A binder for this site on a ThuA-like domain-containing protein has two kinds of chemistry to deal with. A strand of the target offers backbone groups that need well-aligned hydrogen-bond partners, while the helices and loops around it present a mix of oily and polar side chains. One small fold has to fit both.

The target sequence is: MADFTGWEEGLADSFRLNTEYQFMVGGQWVAHPGGIIDYEVNIVPKKKDDPIVKGLKDFKMHSEQYYMHVDPGVEVLATTTFSGKYAPWIEGVVMPVVWKKYYGQGRVFYCSLGHVAADFDVPEAREIVKRGILWTARVIE

The starting design, a 69-residue minibinder, is: MKLNRKGKKVNRELHRHPVGGEFQIVLTFRDLETGEISPFTILAFAGSGPDLPRFIRELIERTLRPHLQ

Structure prediction before any mutation:
Amino acid sequence: MADFTGWEEGLADSFRLNTEYQFMVGGQWVAHPGGIIDYEVNIVPKKKDDPIVKGLKDFKMHSEQYYMHVDPGVEVLATTTFSGKYAPWIEGVVMPVVWKKYYGQGRVFYCSLGHVAADFDVPEAREIVKRGILWTARVIE
Amino acid sequence: MKLNRKGKKVNRELHRHPVGGEFQIVLTFRDLETGEISPFTILAFAGSGPDLPRFIRELIERTLRPHLQ
Repeated sequence: MADFTGWEEGLADSFRLNTEYQFMVGGQWVAHPGGIIDYEVNIVPKKKDDPIVKGLKDFKMHSEQYYMHVDPGVEVLATTTFSGKYAPWIEGVVMPVVWKKYYGQGRVFYCSLGHVAADFDVPEAREIVKRGILWTARVIE
Repeated sequence: MKLNRKGKKVNRELHRHPVGGEFQIVLTFRDLETGEISPFTILAFAGSGPDLPRFIRELIERTLRPHLQ
């Protein structure tokens, strides 16, 4: 018999200043310049064969494009580049949006894509999250 | 936790790790034959839309169902 476990925590500003959380998950949300906008997600070329992204091409989102502070130790699988239209000083910044890391023996999957459920109607975004789930559960390596 | 490619029986237990305000889900697995508990894992998301956590929970359940029983 199998029971499903594991649930979310609410939205609290305390996570954004919690360095233990940041060490565990590899980063924190900072901002979403421009609100809901169109932006491109790019698969990291050197990671194109990673099981989480294999066979996926670059795709577009219509959602909040999150500026993140990211641990340099994460394994980045996908990025987005800021245009600078809404915050000129970040023009050209390449921001991780999908990554893997370990915390002890634990697998950590982070995805900054998506603000609401409907954002995962984008097939590539939904597939990445499904594969991230499988990877954290050690169904895929 | 021990996930294998065969008809294992894995019991998942809910483990909530209230680390902060952004959205996360923590998973662990129990091997029903041995009783071993896996290292915990984390799925983390930056989005704050009110329907997102429920959507992700349902996606986890649907995605993992074929691999657990």

The structures and outcomes described here are all predictions, with no measured affinities behind them.

At the start, the binder's third strand pairs with the target's backbone: binder I42 bonds to target R107 and F109, and binder A44 to target F109 and C111. The binder's helix lies across the target from A117 to V139. Each trial changes the binder, starting from the best design so far, and a change is carried forward only if it improves on that design.

## Trial 1: L64F

L64, on the binder's helix, rests against target I133 and A137. With phenylalanine in its place, predicted binding is weaker. The ring keeps both partners and adds target L134, but the binder shifts on the target. The extra bulk may disturb the seating of the helix by more than the added contact repays.

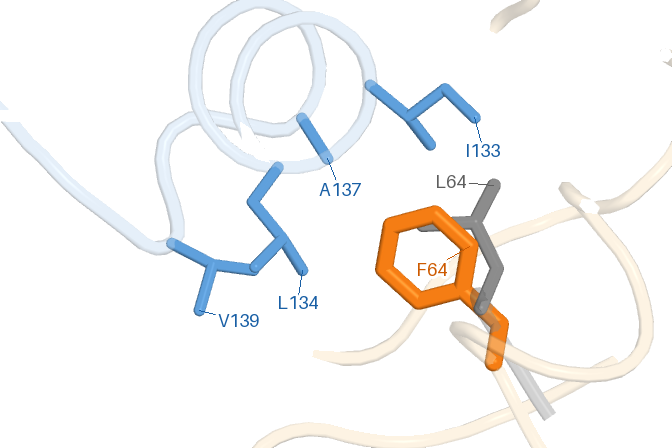
L64F, with the old side chain in gray, the new one in orange, and target I133, L134, A137 and V139 in blue. Only one of the repeated predictions is pictured each time, with dashes for its possible hydrogen bonds; the description keeps to bonds found in a majority of the models.

## Trial 2: L43H

Histidine replaces L43, a residue of the binder's third strand that touches target F109, I133 and T136. The variant is inferior by the score. H43 reaches the same residues and even forms a hydrogen bond to T136, yet the pose moves and binder A46 and L59 lose some packing. A flat, polar ring probably fits this largely nonpolar spot less well than leucine.

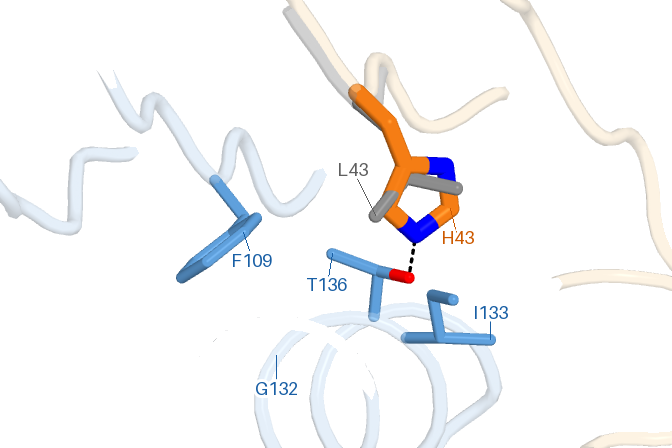
L43H among target F109, G132, I133 and T136.

## Trial 3: F45I and R57H

Two binder residues change together: F45, which sits against target C111 and V129 from the third strand, and R57, which meets target W7 from the helix. Predicted binding weakens. I45 holds only V129, H57 has no lasting contact, and the binder settles differently. Losing the ring's reach is a plausible cause, though the effects of the two changes cannot be separated.

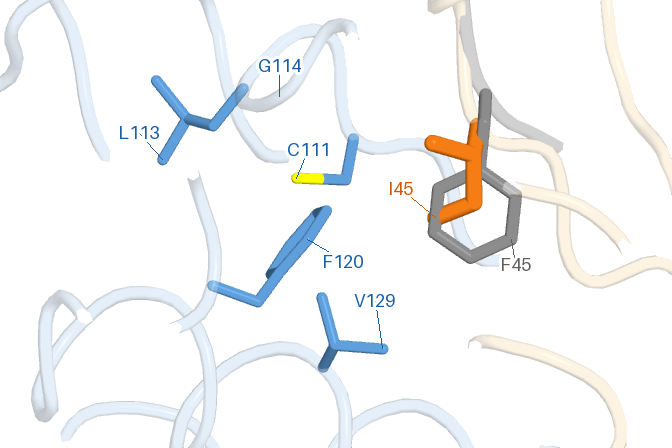
F45I with target C111, L113, G114, F120 and V129.

## Trial 4: G49Q

Binder G49, in the loop before the helix, makes a backbone hydrogen bond with target H115. Changing it to glutamine leaves the score about level, so glycine stays. The bond survives, and the new side chain lies against target H115 and V116. There seems to be room here, but little reward for filling it.

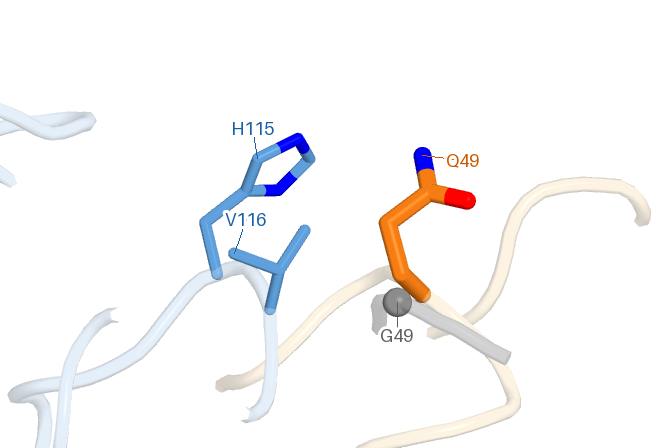
G49Q beside target H115 and V116.

## Trial 5: A46I

Just past the binder's third strand, A46 is surrounded by target W29, Y66, M68, Y110 and S112. This trial enlarges it to isoleucine. Predicted binding is essentially unchanged, and alanine is kept. I46 touches the very same residues, which suggests that this aromatic-rich patch can take a larger group but is already served by a methyl.

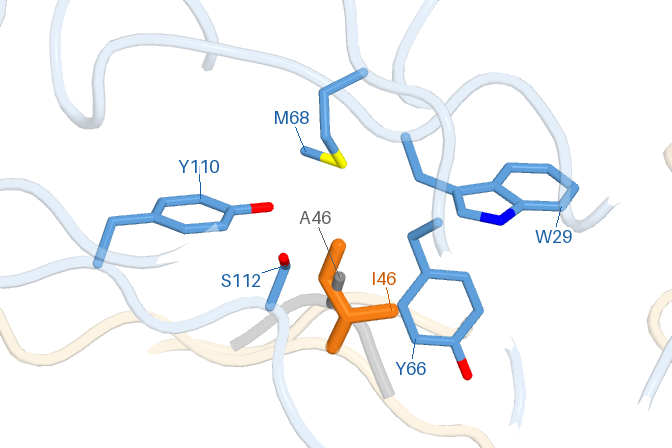
A46I surrounded by target W29, Y66, M68, Y110 and S112.

## Trial 6: T41A

T41, on the binder's third strand, contacts target R107 and T136 and is trimmed to alanine. The result is superior by the score and becomes the best design so far. A41 touches only T136, but the pose adjusts and neighboring binder F40 gains a backbone hydrogen bond with target R107. The smaller side chain may let the two backbones approach more comfortably.

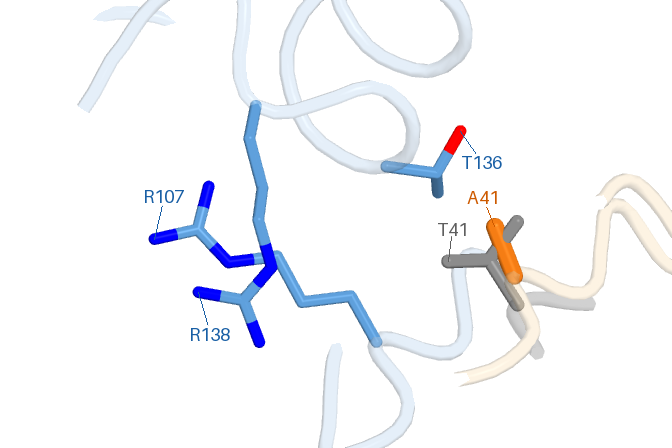
T41A near target R107, T136 and R138.

## Trial 7: D51L

In the design now carrying T41A, leucine replaces D51. This aspartate, at the start of the binder's helix, touches target A117 and hydrogen-bonds to its backbone. Predicted binding is far weaker. L51 finds no stable partner, and the binder moves. A carboxylate can accept a hydrogen bond from a backbone NH and a hydrocarbon cannot, so the change likely removes a polar anchor.

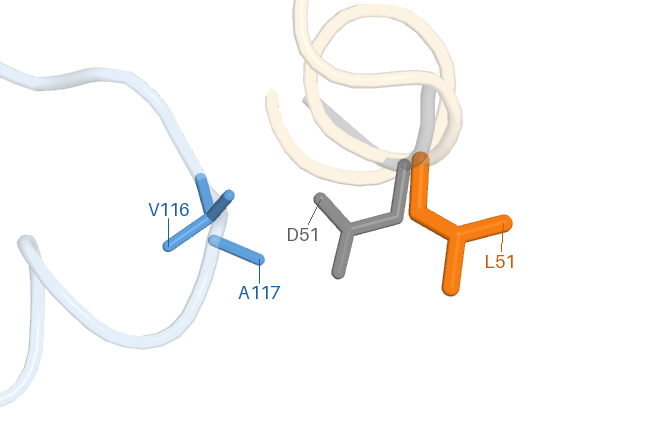
D51L next to target V116 and A117.

## Trial 8: L43F

Binder L43, lying against target F109, I133 and T136, now becomes phenylalanine. By the score, this design is inferior. Although larger, F43 loses touch with F109, and binder T63 comes away from target K130. Since both a polar and a nonpolar ring have cost ground here, shape looks a likelier problem than polarity alone.

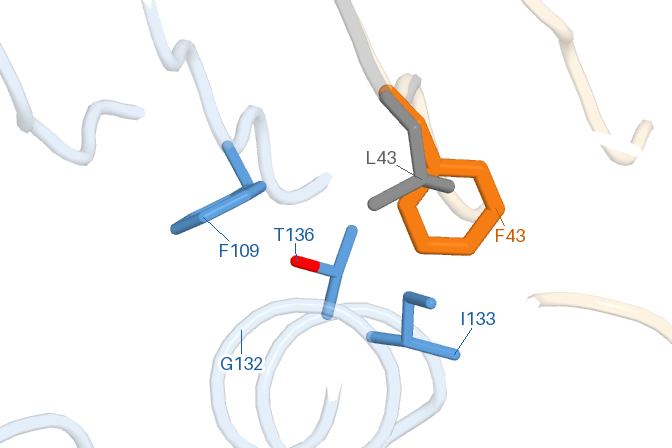
L43F with target F109, G132, I133 and T136.

## Trial 9: F45A

This change strips the ring from binder F45, the partner of target C111 and V129. The variant is far inferior by the score. In the altered pose, A45 touches target Y66 instead, and binder I42 loses its backbone bond with target R107. Together with trial 3, this suggests that the large ring fills a hydrophobic space and helps keep the paired strand in place.

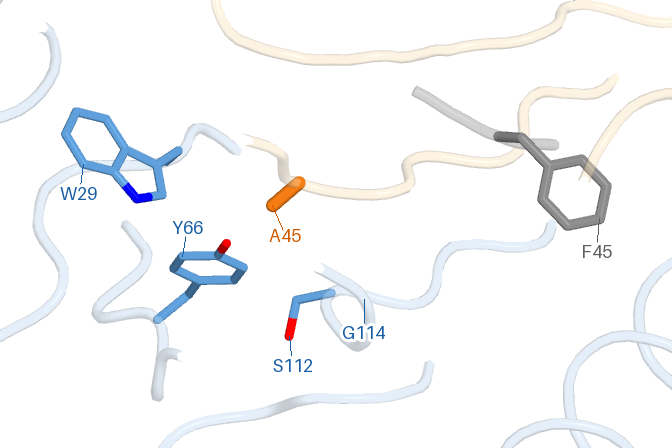
F45A, with the old binder laid onto the new pose, near target W29, Y66, S112 and G114.

## Trial 10: P39S

P39, in the loop leading into the binder's third strand, leans on target Q105. With serine there, predicted binding stays about the same, and the change is set aside. S39 makes no consistent contact. As the pose shifts, binder F40 loses its backbone bond with target R107 while binder L64 picks up target A137, so the losses and gain may roughly cancel.

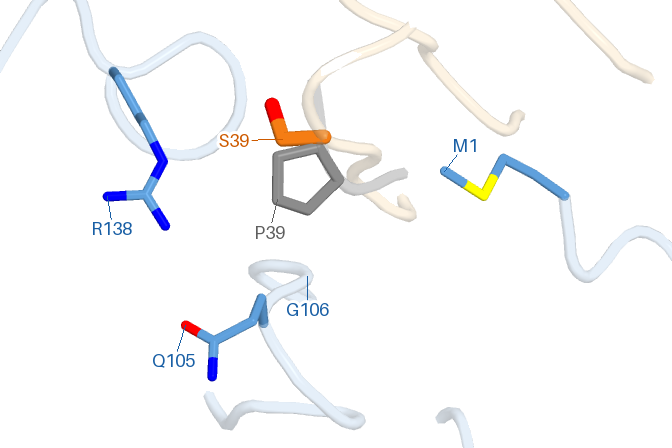
P39S near target M1, Q105, G106 and R138.

## Trial 11: R57Y

Binder R57 touched target W7 at the start but has no regular partner in the best design so far. Swapping it for tyrosine makes no appreciable difference to the score, and arginine remains. Y57 does not engage the target either, consistent with a position that now lies outside the interface.

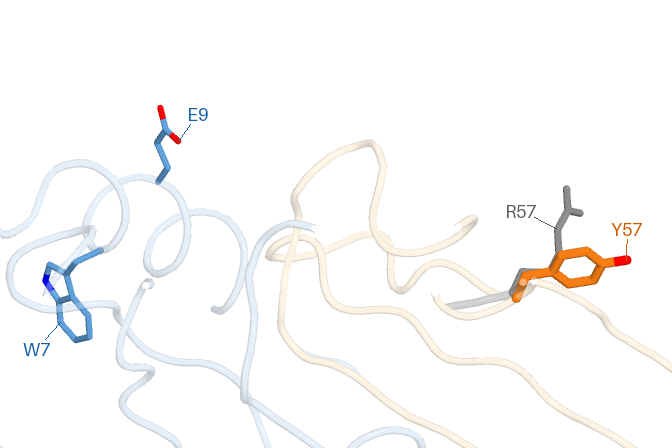
R57Y with target W7 and E9.

## Trial 12: P39Y and D51S

Tyrosine replaces binder P39, next to target Q105, while serine replaces binder D51, which bonds to the backbone of target A117. The pair gives much weaker predicted binding.

Y39 now meets target M24 and V108 and pairs with the backbone of R107 and F109. Those are the usual partners of binder I42, suggesting that the strand has slipped out of register. S51 only grazes A117 and lacks the hydrogen bond. That loss echoes trial 7, but either change could be responsible.

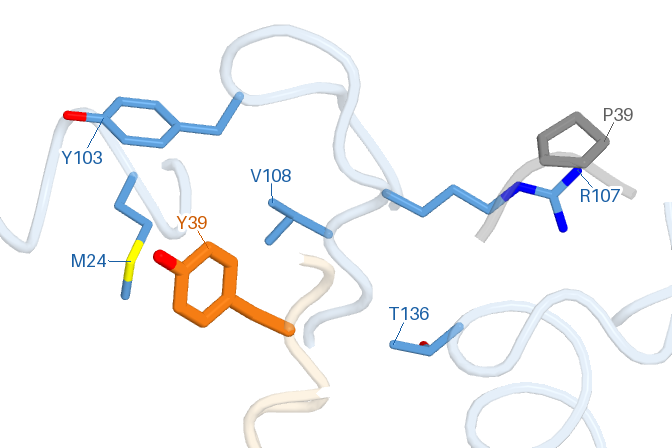
P39Y, with the old binder laid onto the new pose, among target M24, Y103, R107, V108 and T136.

## Trial 13: Q24Y

Q24, on the binder's second strand, lies against target Y21 and is changed to tyrosine. Predicted binding is stronger, and Q24Y joins T41A in the best design so far. With a shift in pose, Y24 keeps Y21 and also reaches target F15 and M24. A broad ring probably covers these aromatic and sulfur-containing side chains better than a polar amide does.

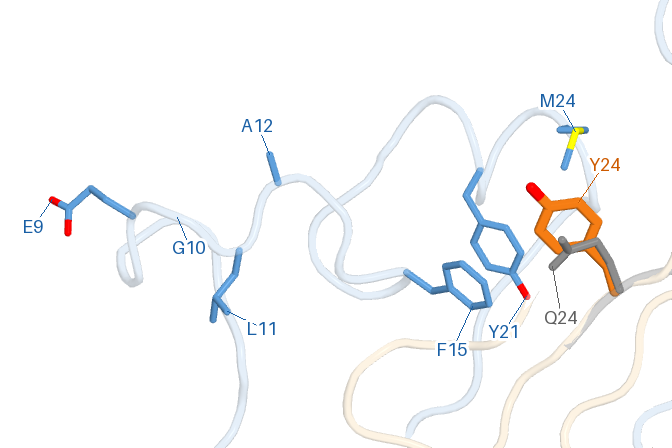
Q24Y with target residues including F15, Y21 and M24.

## Trial 14: R5L and R62E

Two binder arginines change, R5 in a loop near the N-terminus and R62 on the helix. Neither has a persistent contact with the target. The new design is superior by the score, so both changes are carried forward.

L5 settles against target V139, and nearby binder K2 gains contacts with target V139 and E141, including a backbone hydrogen bond to the latter. E62 makes no lasting contact. Leucine may help dock the binder's N-terminus on the target's C-terminal tail, but the drop in positive charge could also matter, and neither change is tested alone.

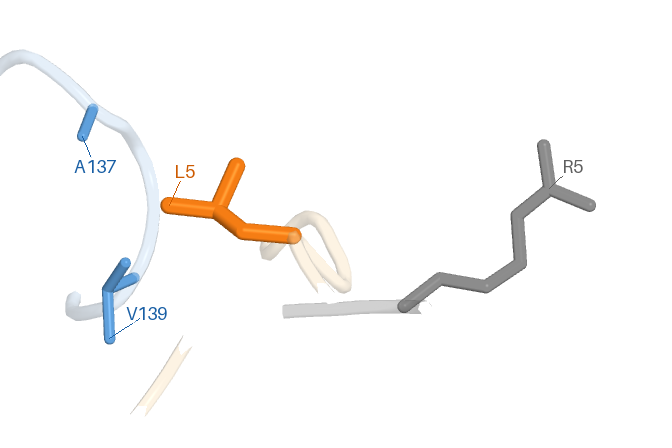
R5L beside target A137 and V139.

## Trial 15: L52R and I60E

Charges replace two hydrophobic residues of the binder's helix: L52, which touches target F120, and I60, which touches target I133. Predicted binding comes out weaker.

R52 leaves F120 for target G114 and H115 and bonds to the backbone of L113 and G114, while binder D51 loses its hold on target A117. E60 still lies against I133, placing a carboxylate on a nonpolar side chain. The lost anchor, the mismatched charge or both could account for the result.

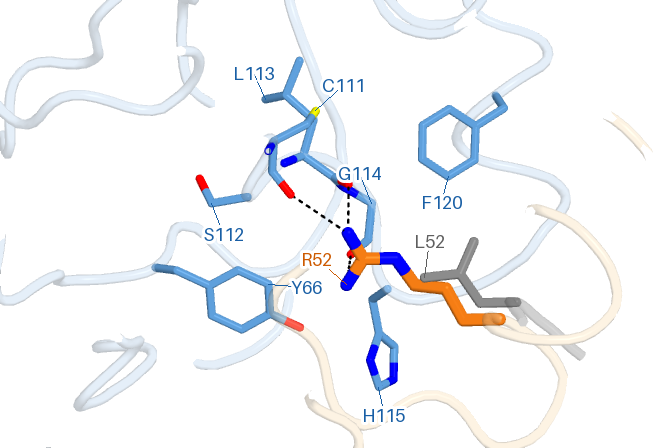
L52R with target residues including L113, G114, H115 and F120.

## Trial 16: L52Y

Binder L52, the neighbor of target F120, changes alone this time, to tyrosine. The two designs are comparable by the score, and leucine stays. Y52 keeps F120, adds target G114, H115 and V116, and bonds to the backbone of target L113. Meanwhile, binder A46 loses target M68 and Y110, which may offset the local gains.

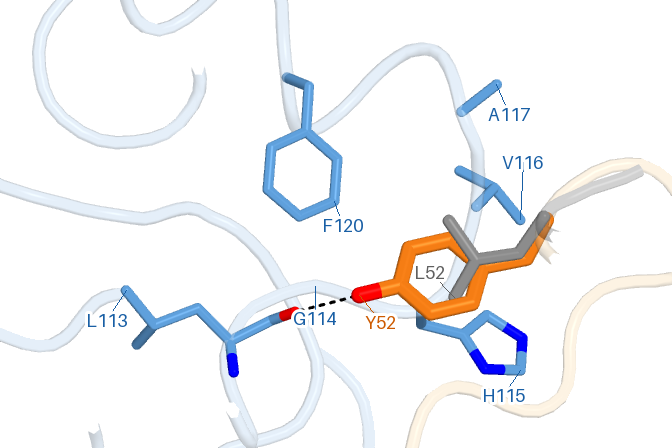
L52Y with target L113, G114, H115, V116, A117 and F120.

## Trial 17: L43V

Binder L43, in contact with target F109, I133 and T136, is shortened to valine. Predicted binding holds roughly steady, so the change is not adopted. V43 gives up T136 but retains F109 and I133. Set beside histidine and phenylalanine, this suggests that the position prefers a branched aliphatic side chain, with some latitude in length.

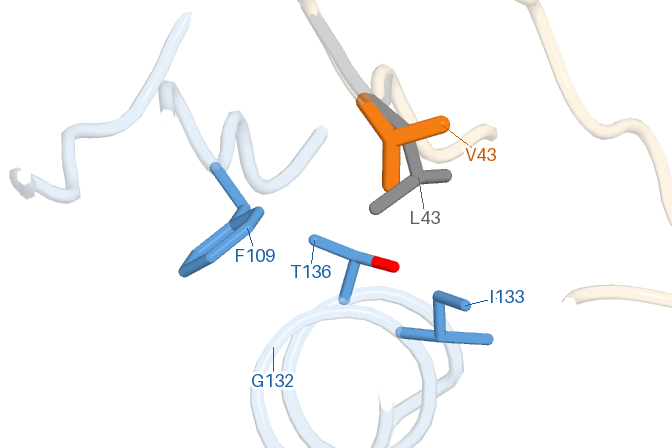
L43V among target F109, G132, I133 and T136.

## What this target wants from a binder

The best design overall comes from trial 14 and carries R5L, Q24Y, T41A and R62E. Its predicted binding is far stronger than that of the start, and its interface is modelled with confidence.

Its sequence is: MKLNLKGKKVNRELHRHPVGGEFYIVLTFRDLETGEISPFAILAFAGSGPDLPRFIRELIEETLRPHLQ

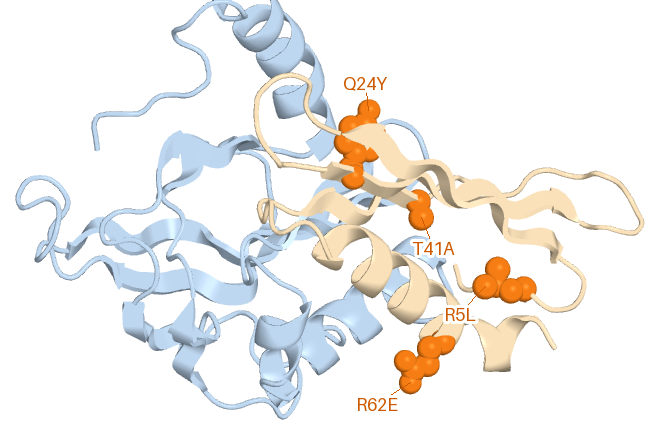
The final complex, with the target in pale blue, the binder in pale orange, and side chains that differ from the start as orange spheres.

The predictions favor a binder built around strand pairing, with its I42 and A44 bonded to the backbone of target R107, F109 and C111. Along that strand, they prefer a small residue at 41, a branched aliphatic one at 43, and the large ring of phenylalanine at 45, against target C111 and V129.

On the binder's helix, they favor aspartate at 51 to bond with the backbone of target A117. Beyond it, the best design keeps a mostly nonpolar face of L52, F55, L59, I60, T63 and L64 over target F120, V129 and I133. At the edges of the interface, tyrosine at binder position 24 suits target Y21 and M24, and leucine at 5, favored in company with glutamate at 62, covers target V139.

The changes to avoid, by these predictions, are a ring at binder position 43, phenylalanine at 64, a smaller side chain at 45, loss of the aspartate at 51, and the combination of R52 and E60. Larger side chains are tolerated at 46, 49 and 52, in the form of isoleucine, glutamine and tyrosine respectively, but bring no clear gain. Touching more of the target does not by itself strengthen predicted binding.